# An antibody against a LuxR-type helix-turn-helix domain

Let's begin with an arginine. It sits on a target helix, where both chains of our starting antibody fragment reach it. The target is an HTH luxR-type domain-containing protein from Anaerolineaceae. Every structure and effect here comes from a prediction model and may not reflect real binding.

Here is the target: MTQSCLQTTHRNSTLSPAKKTTLTRRQYQCLQLTAAGLTANAIAHRLEISERMVRAHLRDARLRLDARSTAEAVYLALKQNLLE

And here is the starting binder: VH: QVQLVQSGAEVKKPGESVKVSCKASGYTFDYYEMHWVRQAPGQGLEWMGWIIPYDDATQYNEKFKGRVTITADKSTSTAYMELSSLRSEDTAVYYCARIYIALDYWGQGTTVTVSS VL: DIQMTQSPSSLSASVGDRVTITCKASQNIFKFLAWYQQKPGKAPKLLISSASSLQSGVPSRFSGSGSGTDFTLTISSLQPEDFATYFCQQGLGPRLTFGQGTKVEIK

Folding the sequences together gives this model.
Amino acid sequence: MTQSCLQTTHRNSTLSPAKKTTLTRRQYQCLQLTAAGLTANAIAHRLEISERMVRAHLRDARLRLDARSTAEAVYLALKQNLLE
Amino acid sequence: QVQLVQSGAEVKKPGESVKVSCKASGYTFDYYEMHWVRQAPGQGLEWMGWIIPYDDATQYNEKFKGRVTITADKSTSTAYMELSSLRSEDTAVYYCARIYIALDYWGQGTTVTVSS
Amino acid sequence: DIQMTQSPSSLSASVGDRVTITCKASQNIFKFLAWYQQKPGKAPKLLISSASSLQSGVPSRFSGSGSGTDFTLTISSLQPEDFATYFCQQGLGPRLTFGQGTKVEIK
């Protein structure tokens, strides 16, 4: 798994983000719908993309936000005013 | 500052093609969808399609499928929309617009007139 | 595709009036709704994203509300520069659709 070092690495909490991050529109949509309570399958249906693509967008959003989980990604995105 | 600058007005005859350019600056071109929207005289806004320059993924309005081609040149940060087999009802102003959450930056518009 | 229906198609109002424009989606679009203002000869200008989020530089007299299928744009006190055409737009699906527009004219 090419992400294994990222999955097992905990970010040092004393490091603050150096700059505001920007999500792609699909990353934004997938995070916003997750926050509204939709499953990946329901999101895939609504956006007319595959469930695999939904999971890829959520993974990429986590990486862009430096989040360990989708729940943390939603929280960080709300704090950074990237979501409503 | 984000800026989208479109190519100049075009006058075409029915059956010809037009290719409108949209040069982007002030942001990371590859990561944002570029949309094309047209407006016939006195009419509303009509969405034509989008491209993601990063991987050239596209989506088109079914009304235009087969006649519209949207492309992007990442090296020049320029998107293109080509509409073929022009008809008089294709007379419109054609806009490019970037999307993040919504279409937050628009080009100045390119008037395309199709007349016999 | 998701159809967007605006009401009214046009209205006449005076400076200082409260103006309300509605937009209805043919299916649940959550809060993926934007409002645009367009003046003659100009490109549309984004006013509101995510149903209620005011774009930077847009006067606070503009507000948006709603979720799901029913959305409203309100201008609390109409100013001379607000006479324009207003469009709603859904951004949920892979294909965008606009409402037909609402022209706000001086009475």

I number each chain sequentially. Binder residues carry the label heavy or light; all others belong to the target.

Our arginine is Arg25, which forms a salt bridge with heavy Glu33 and hydrogen bonds with the backbone of light Gly91 and Gly93. Nearby, light Phe30 and Phe32 cover a helical face around Leu33. This design is our first lead.

## 1. Light 92

For light p.Leu92Gly, predicted binding to the target is steady. This CDR-L3 position gives up its packing on Leu33 and moves its backbone hydrogen bond from Gln29 to Arg46. Light Gly93 picks up Gln29, and heavy Tyr32 bonds to Thr22, perhaps compensating. We keep the leucine.

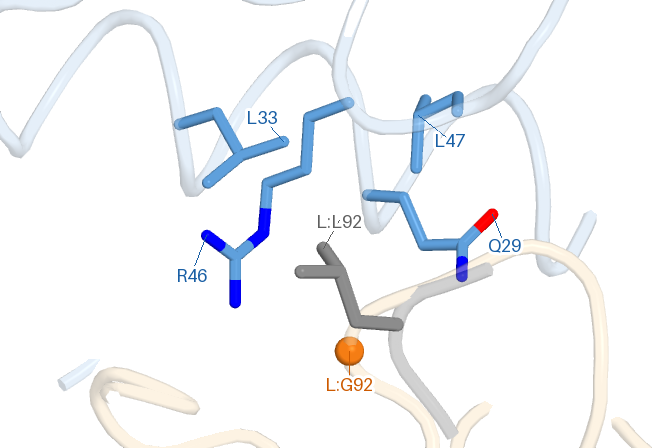
Light p.Leu92Gly near Gln29, Leu33, Arg46 and Leu47, with the old side chain gray, the new one orange and the target's residues blue. In every panel, a dashed line is a polar contact in that particular model; a bond that most other predictions lack is treated as absent in the text.

## 2. Heavy 101 and light 94

With heavy p.Ile101Tyr and light p.Pro94Gln, the current lead is predicted to be outperformed. In CDR-H3, the tyrosine keeps the isoleucine's contact with Tyr28 and extends to Leu82, packing against it and hydrogen-bonding to its backbone. The glutamine replaces proline's packing on Glu48 with a bond to that residue's backbone. Both add polar reach, but the pose also shifts, so neither can claim the credit. We carry both forward.

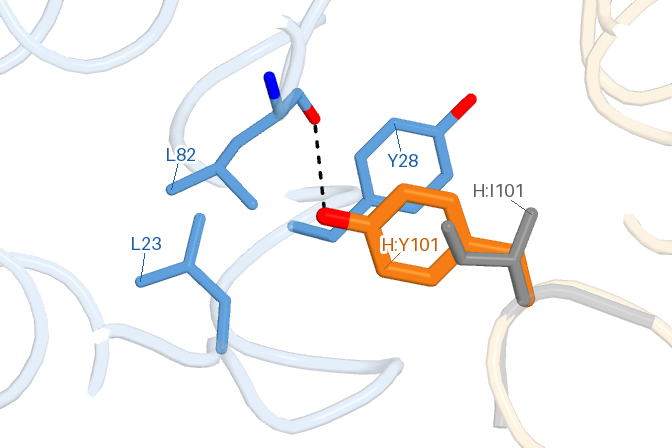
Heavy p.Ile101Tyr near Leu23, Tyr28 and Leu82, with the old binder laid onto the new pose.

## 3. Light 53 and 95

For the light p.Ser53Arg and p.Arg95Lys mutant, predicted affinity improves. In CDR-L2, the serine's hydrogen bond to Glu84 becomes a salt bridge, and the arginine also reaches the backbone of Asn81. A long, positive side chain plausibly suits this acidic end of the target. The lysine, meanwhile, loses the old salt bridge to Glu48 and finds no lasting partner. Both substitutions stay.

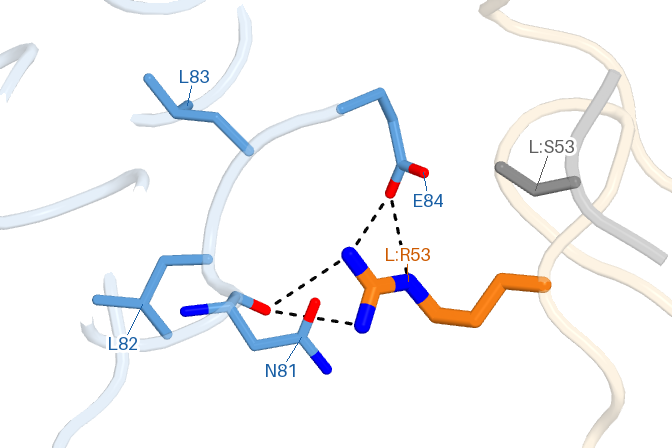
Light p.Ser53Arg beside Asn81, Leu82, Leu83 and Glu84.

## 4. Light 95

Light p.Lys95Arg leaves the modelled binder no more or less sticky. The restored arginine only grazes Glu48, without rebuilding the salt bridge. This reversal suggests that the previous gain came mainly from light Arg53. We keep the lysine.

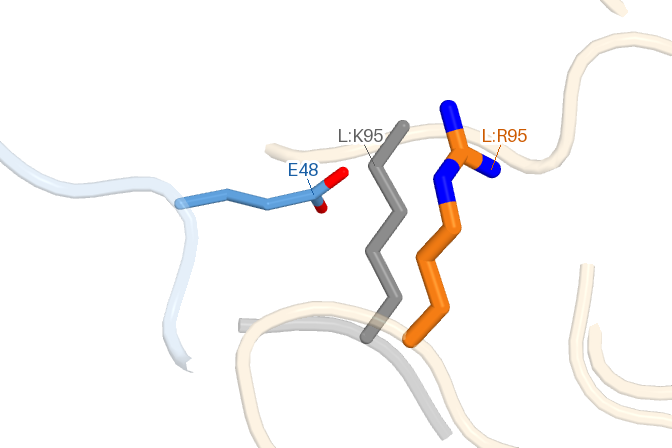
Light p.Lys95Arg and the target's Glu48.

## 5. Heavy 32 and 100

The predicted change in binding for heavy p.Tyr32Met with heavy p.Tyr100Arg is essentially none. The methionine drops a faint contact with Thr22, while the arginine trades packing on Thr22 for glancing contacts with Thr22, Leu23 and Arg25. Neither ring seems essential here. The current lead stands.

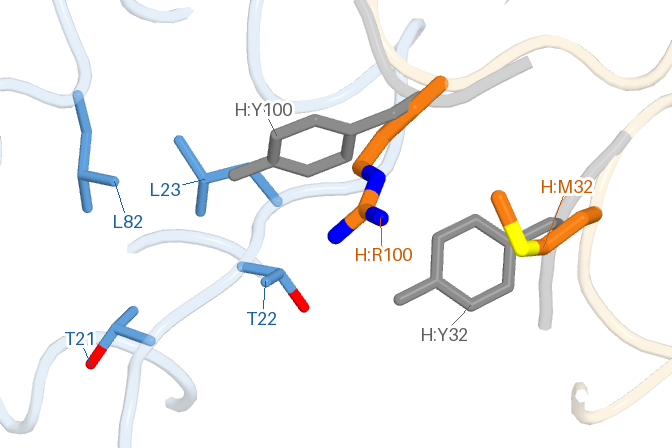
Heavy p.Tyr100Arg and p.Tyr32Met, with Thr21, Thr22, Leu23 and Leu82.

## 6. Light 28

For light p.Asn28Trp, predicted binding is higher. The asparagine in CDR-L1 hardly reached Arg46, whereas the tryptophan lies against Leu33, Leu38 and Arg46. Neighbouring light Phe30 leaves Leu38 for Gln32 and Ala36. A broad ring can cover both leucines and the flank of an arginine, which probably explains the gain. This single substitution joins the lead.

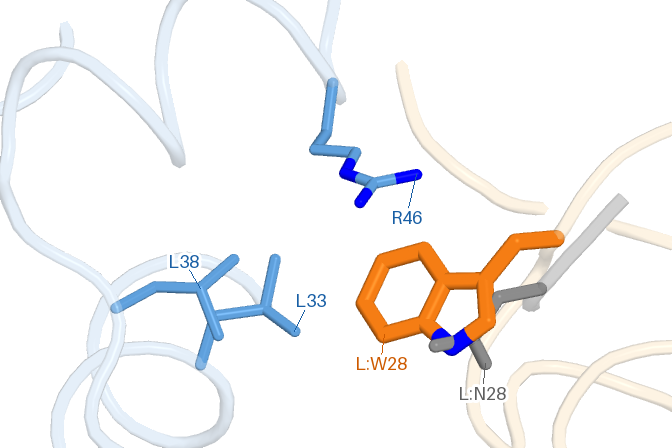
Light p.Asn28Trp with Leu33, Leu38 and Arg46.

## 7. Heavy 100

If we make heavy p.Tyr100Trp, the current lead is expected to be matched. The tryptophan rests on Thr22 as the tyrosine did, and adds a hydrogen bond to the backbone of Leu23. Notice that an extra bond need not bring an extra benefit. We keep the tyrosine.

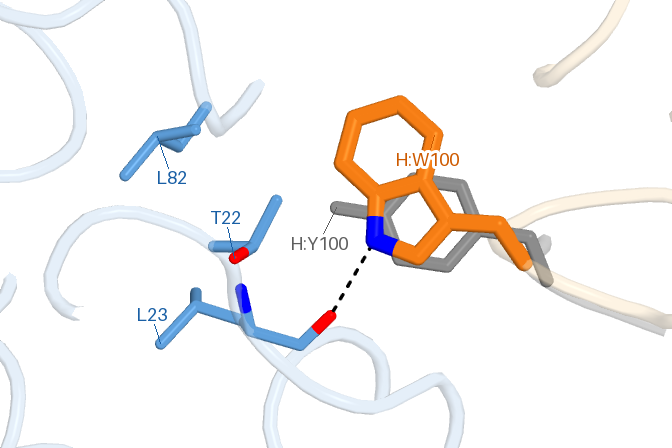
Heavy p.Tyr100Trp near Thr22, Leu23 and Leu82.

## 8. Heavy 99 and light 92

For the heavy p.Ile99Val and light p.Leu92Lys mutant, predicted affinity declines. The valine still packs against Arg25. The lysine retains the contact with Leu47 and adds hydrogen bonds with Arg26 and the backbone of Arg46. However, light Phe30 and Phe32 lose Gln32, and light Gly93 loses its bond to Gln29. A positive charge near target arginines may disturb the fit, though the smaller valine could also contribute. We take neither.

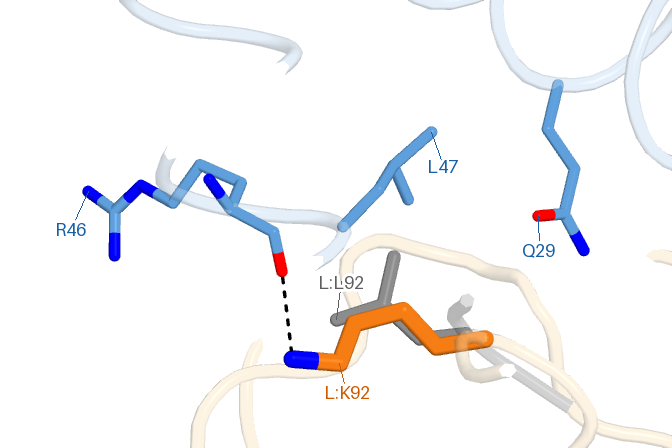
Light p.Leu92Lys near Gln29, Arg46 and Leu47.

## 9. Light 53 and 92

Light p.Arg53Lys with light p.Leu92Ile makes the binder about as sticky as before, by prediction. The isoleucine meets Leu47 just as leucine did. The lysine keeps the bond to the Asn81 backbone, but loses the one to Leu83 and the Glu84 salt bridge. So that bridge looks dispensable, and length or positive charge may matter more. The current lead stays.

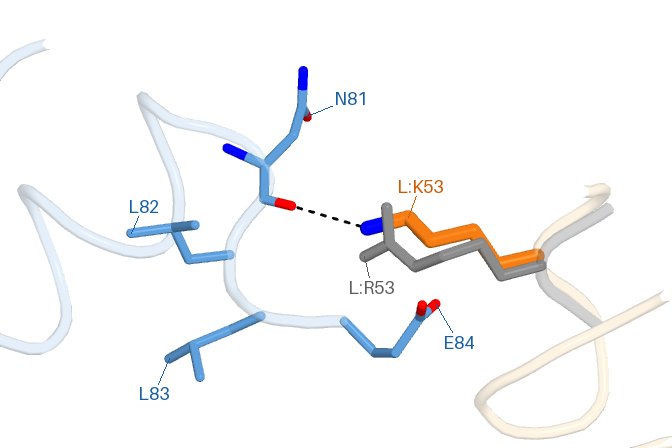
Light p.Arg53Lys beside Asn81, Leu82, Leu83 and Glu84.

## 10. Heavy 101 and light 93

The expected change in binding for heavy p.Tyr101Asp with light p.Gly93Tyr is a large decrease. The aspartate still touches Tyr28 but loses both the packing and the hydrogen bond at Leu82. The new tyrosine keeps the backbone bond to Arg25 and loses Gln29, while light Trp28 comes away from Leu33. Charge on a hydrophobic patch could be responsible, as could bulk in a close-fitting loop. We discard both.

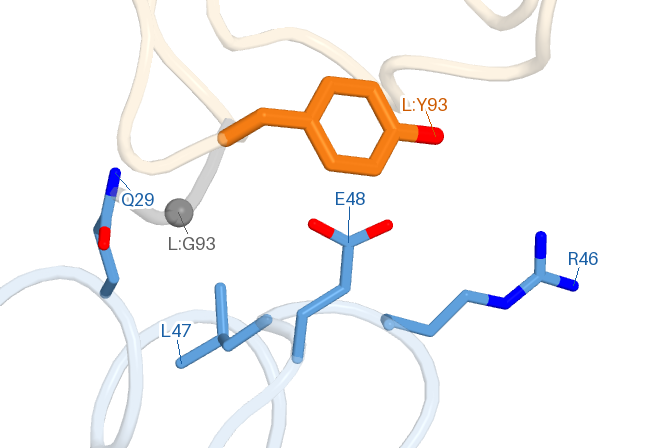
Light p.Gly93Tyr near Gln29, Arg46, Leu47 and Glu48.

## 11. Heavy 31 and 100

For heavy p.Tyr31Phe with heavy p.Tyr100Thr, predicted binding is higher. The phenylalanine in CDR-H1 skims Thr24, as the tyrosine did. The threonine gives up packing on Thr22 and only brushes Arg25. These contacts don't explain the improvement, and we cannot assign it to either substitution. Both go forward.

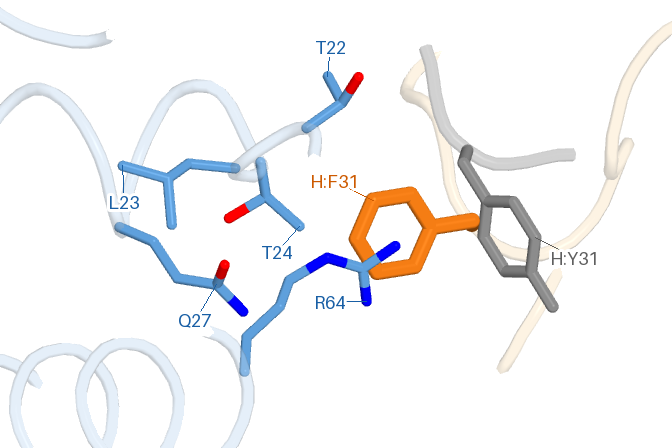
Heavy p.Tyr31Phe with Thr22, Leu23, Thr24, Gln27 and Arg64.

## 12. Heavy 31

With heavy p.Phe31Ile, the current lead is predicted to be equalled. The branched isoleucine packs against Thr24, where the ring made only slight contact. Apparently this position needs no aromatic ring and gains little from closer packing. We keep the phenylalanine.

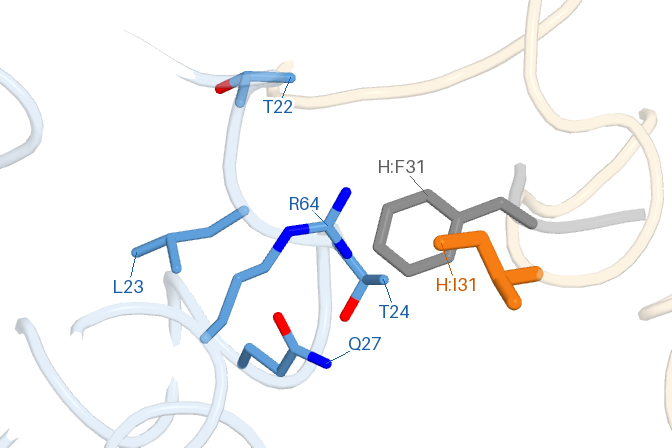
Heavy p.Phe31Ile with Thr22, Leu23, Thr24, Gln27 and Arg64.

## 13. Heavy 32 and light 93

For the heavy p.Tyr32Thr and light p.Gly93Glu mutant, predicted affinity falls sharply. The threonine loses the tyrosine's packing on Thr22. The glycine's backbone bonded to Arg25, Arg26 and Gln29; the glutamate keeps only Arg25 and brings its negative charge close to Glu48. Since methionine was tolerated at heavy 32, I suspect the glutamate, although neither change is tested alone. We take neither.

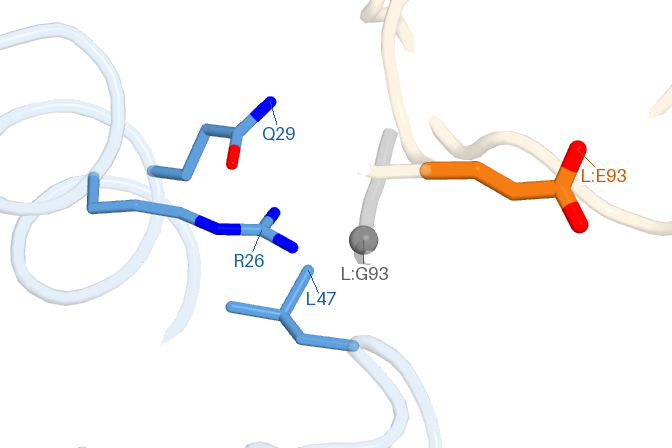
Light p.Gly93Glu near Arg26, Gln29 and Leu47.

## 14. Heavy 100 and light 92

Heavy p.Thr100Phe with light p.Leu92Ile leaves modelled stickiness about the same. The phenylalanine restores packing on Thr22, although heavy Tyr101 loses its packing on Leu82. The isoleucine again preserves the Leu47 contact. With a ring doing as well as threonine, smallness at heavy 100 is unlikely to explain the earlier gain by itself. The current lead stands.

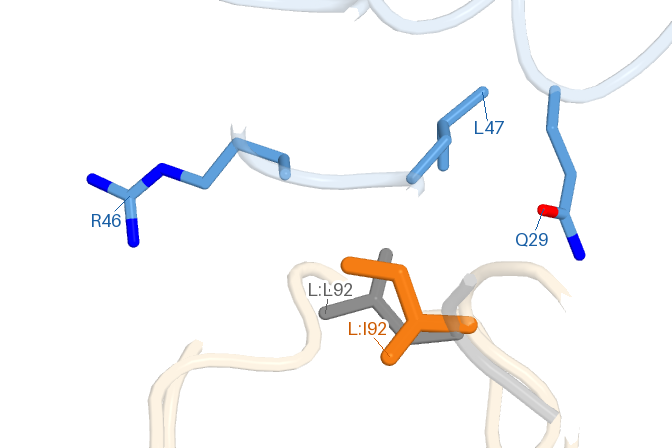
Light p.Leu92Ile near Gln29, Arg46 and Leu47.

## 15. Light 92 and 96

The predicted change in binding for light p.Leu92His with light p.Leu96Gly is a steep drop. The histidine keeps Leu47 and adds bonds with Arg26 and the Arg46 backbone, much as lysine did. The glycine removes a slight contact with Arg25. The pose shifts, light Gly93 loses Gln29, and light Gln94 loses Ile49. Either a polar side chain or the loss of a supporting leucine might unsettle CDR-L3. We discard both.

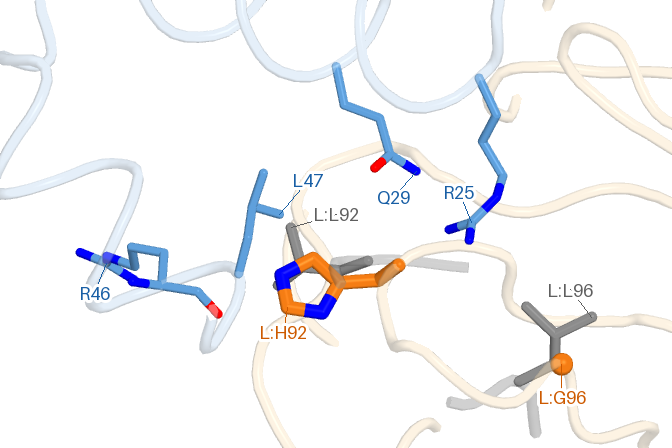
Light p.Leu92His and p.Leu96Gly, with Arg25, Gln29, Arg46 and Leu47.

## What this target wants

The best design is mutant 11, predicted to bind far better than the start, with a confidently modelled interface. It carries heavy p.Tyr31Phe, p.Tyr100Thr and p.Ile101Tyr, and light p.Asn28Trp, p.Ser53Arg, p.Pro94Gln and p.Arg95Lys.

Its sequence is: VH: QVQLVQSGAEVKKPGESVKVSCKASGYTFDFYEMHWVRQAPGQGLEWMGWIIPYDDATQYNEKFKGRVTITADKSTSTAYMELSSLRSEDTAVYYCARITYALDYWGQGTTVTVSS VL: DIQMTQSPSSLSASVGDRVTITCKASQWIFKFLAWYQQKPGKAPKLLISSASRLQSGVPSRFSGSGSGTDFTLTISSLQPEDFATYFCQQGLGQKLTFGQGTKVEIK

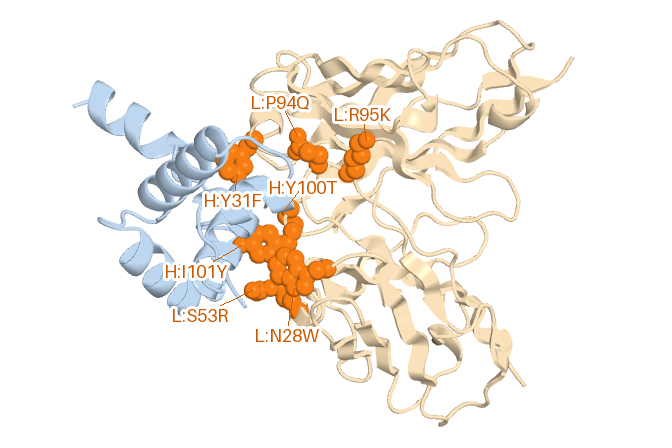
The whole final complex, with the target pale blue, the binder pale orange and side chains that differ from the start as orange spheres.

The predictions favor aromatic cover over the target's helices: light Trp28 against Arg46, light Phe30 and Phe32 around Gln32 and Leu33, and heavy Tyr101 spanning Tyr28 and Leu82. They also favor a long, basic side chain at light 53, reaching the Asn81 backbone. Our opening arginine, Arg25, stays held by heavy Glu33, heavy Ile99 and the CDR-L3 backbone, though the glutamate is never varied.

In that loop, the predictions favor glycine at light 93, leucine or isoleucine at light 92, and perhaps glutamine at light 94. Heavy 31, heavy 100 and light 95 look permissive. They argue against bulk or negative charge at light 93, lysine or histidine at light 92, glycine at light 96 and aspartate at heavy 101, although each appears only in a double mutant. Every mutant predicted to bind worse loses the bond from the light 93 backbone to Gln29, so that is the contact I would protect.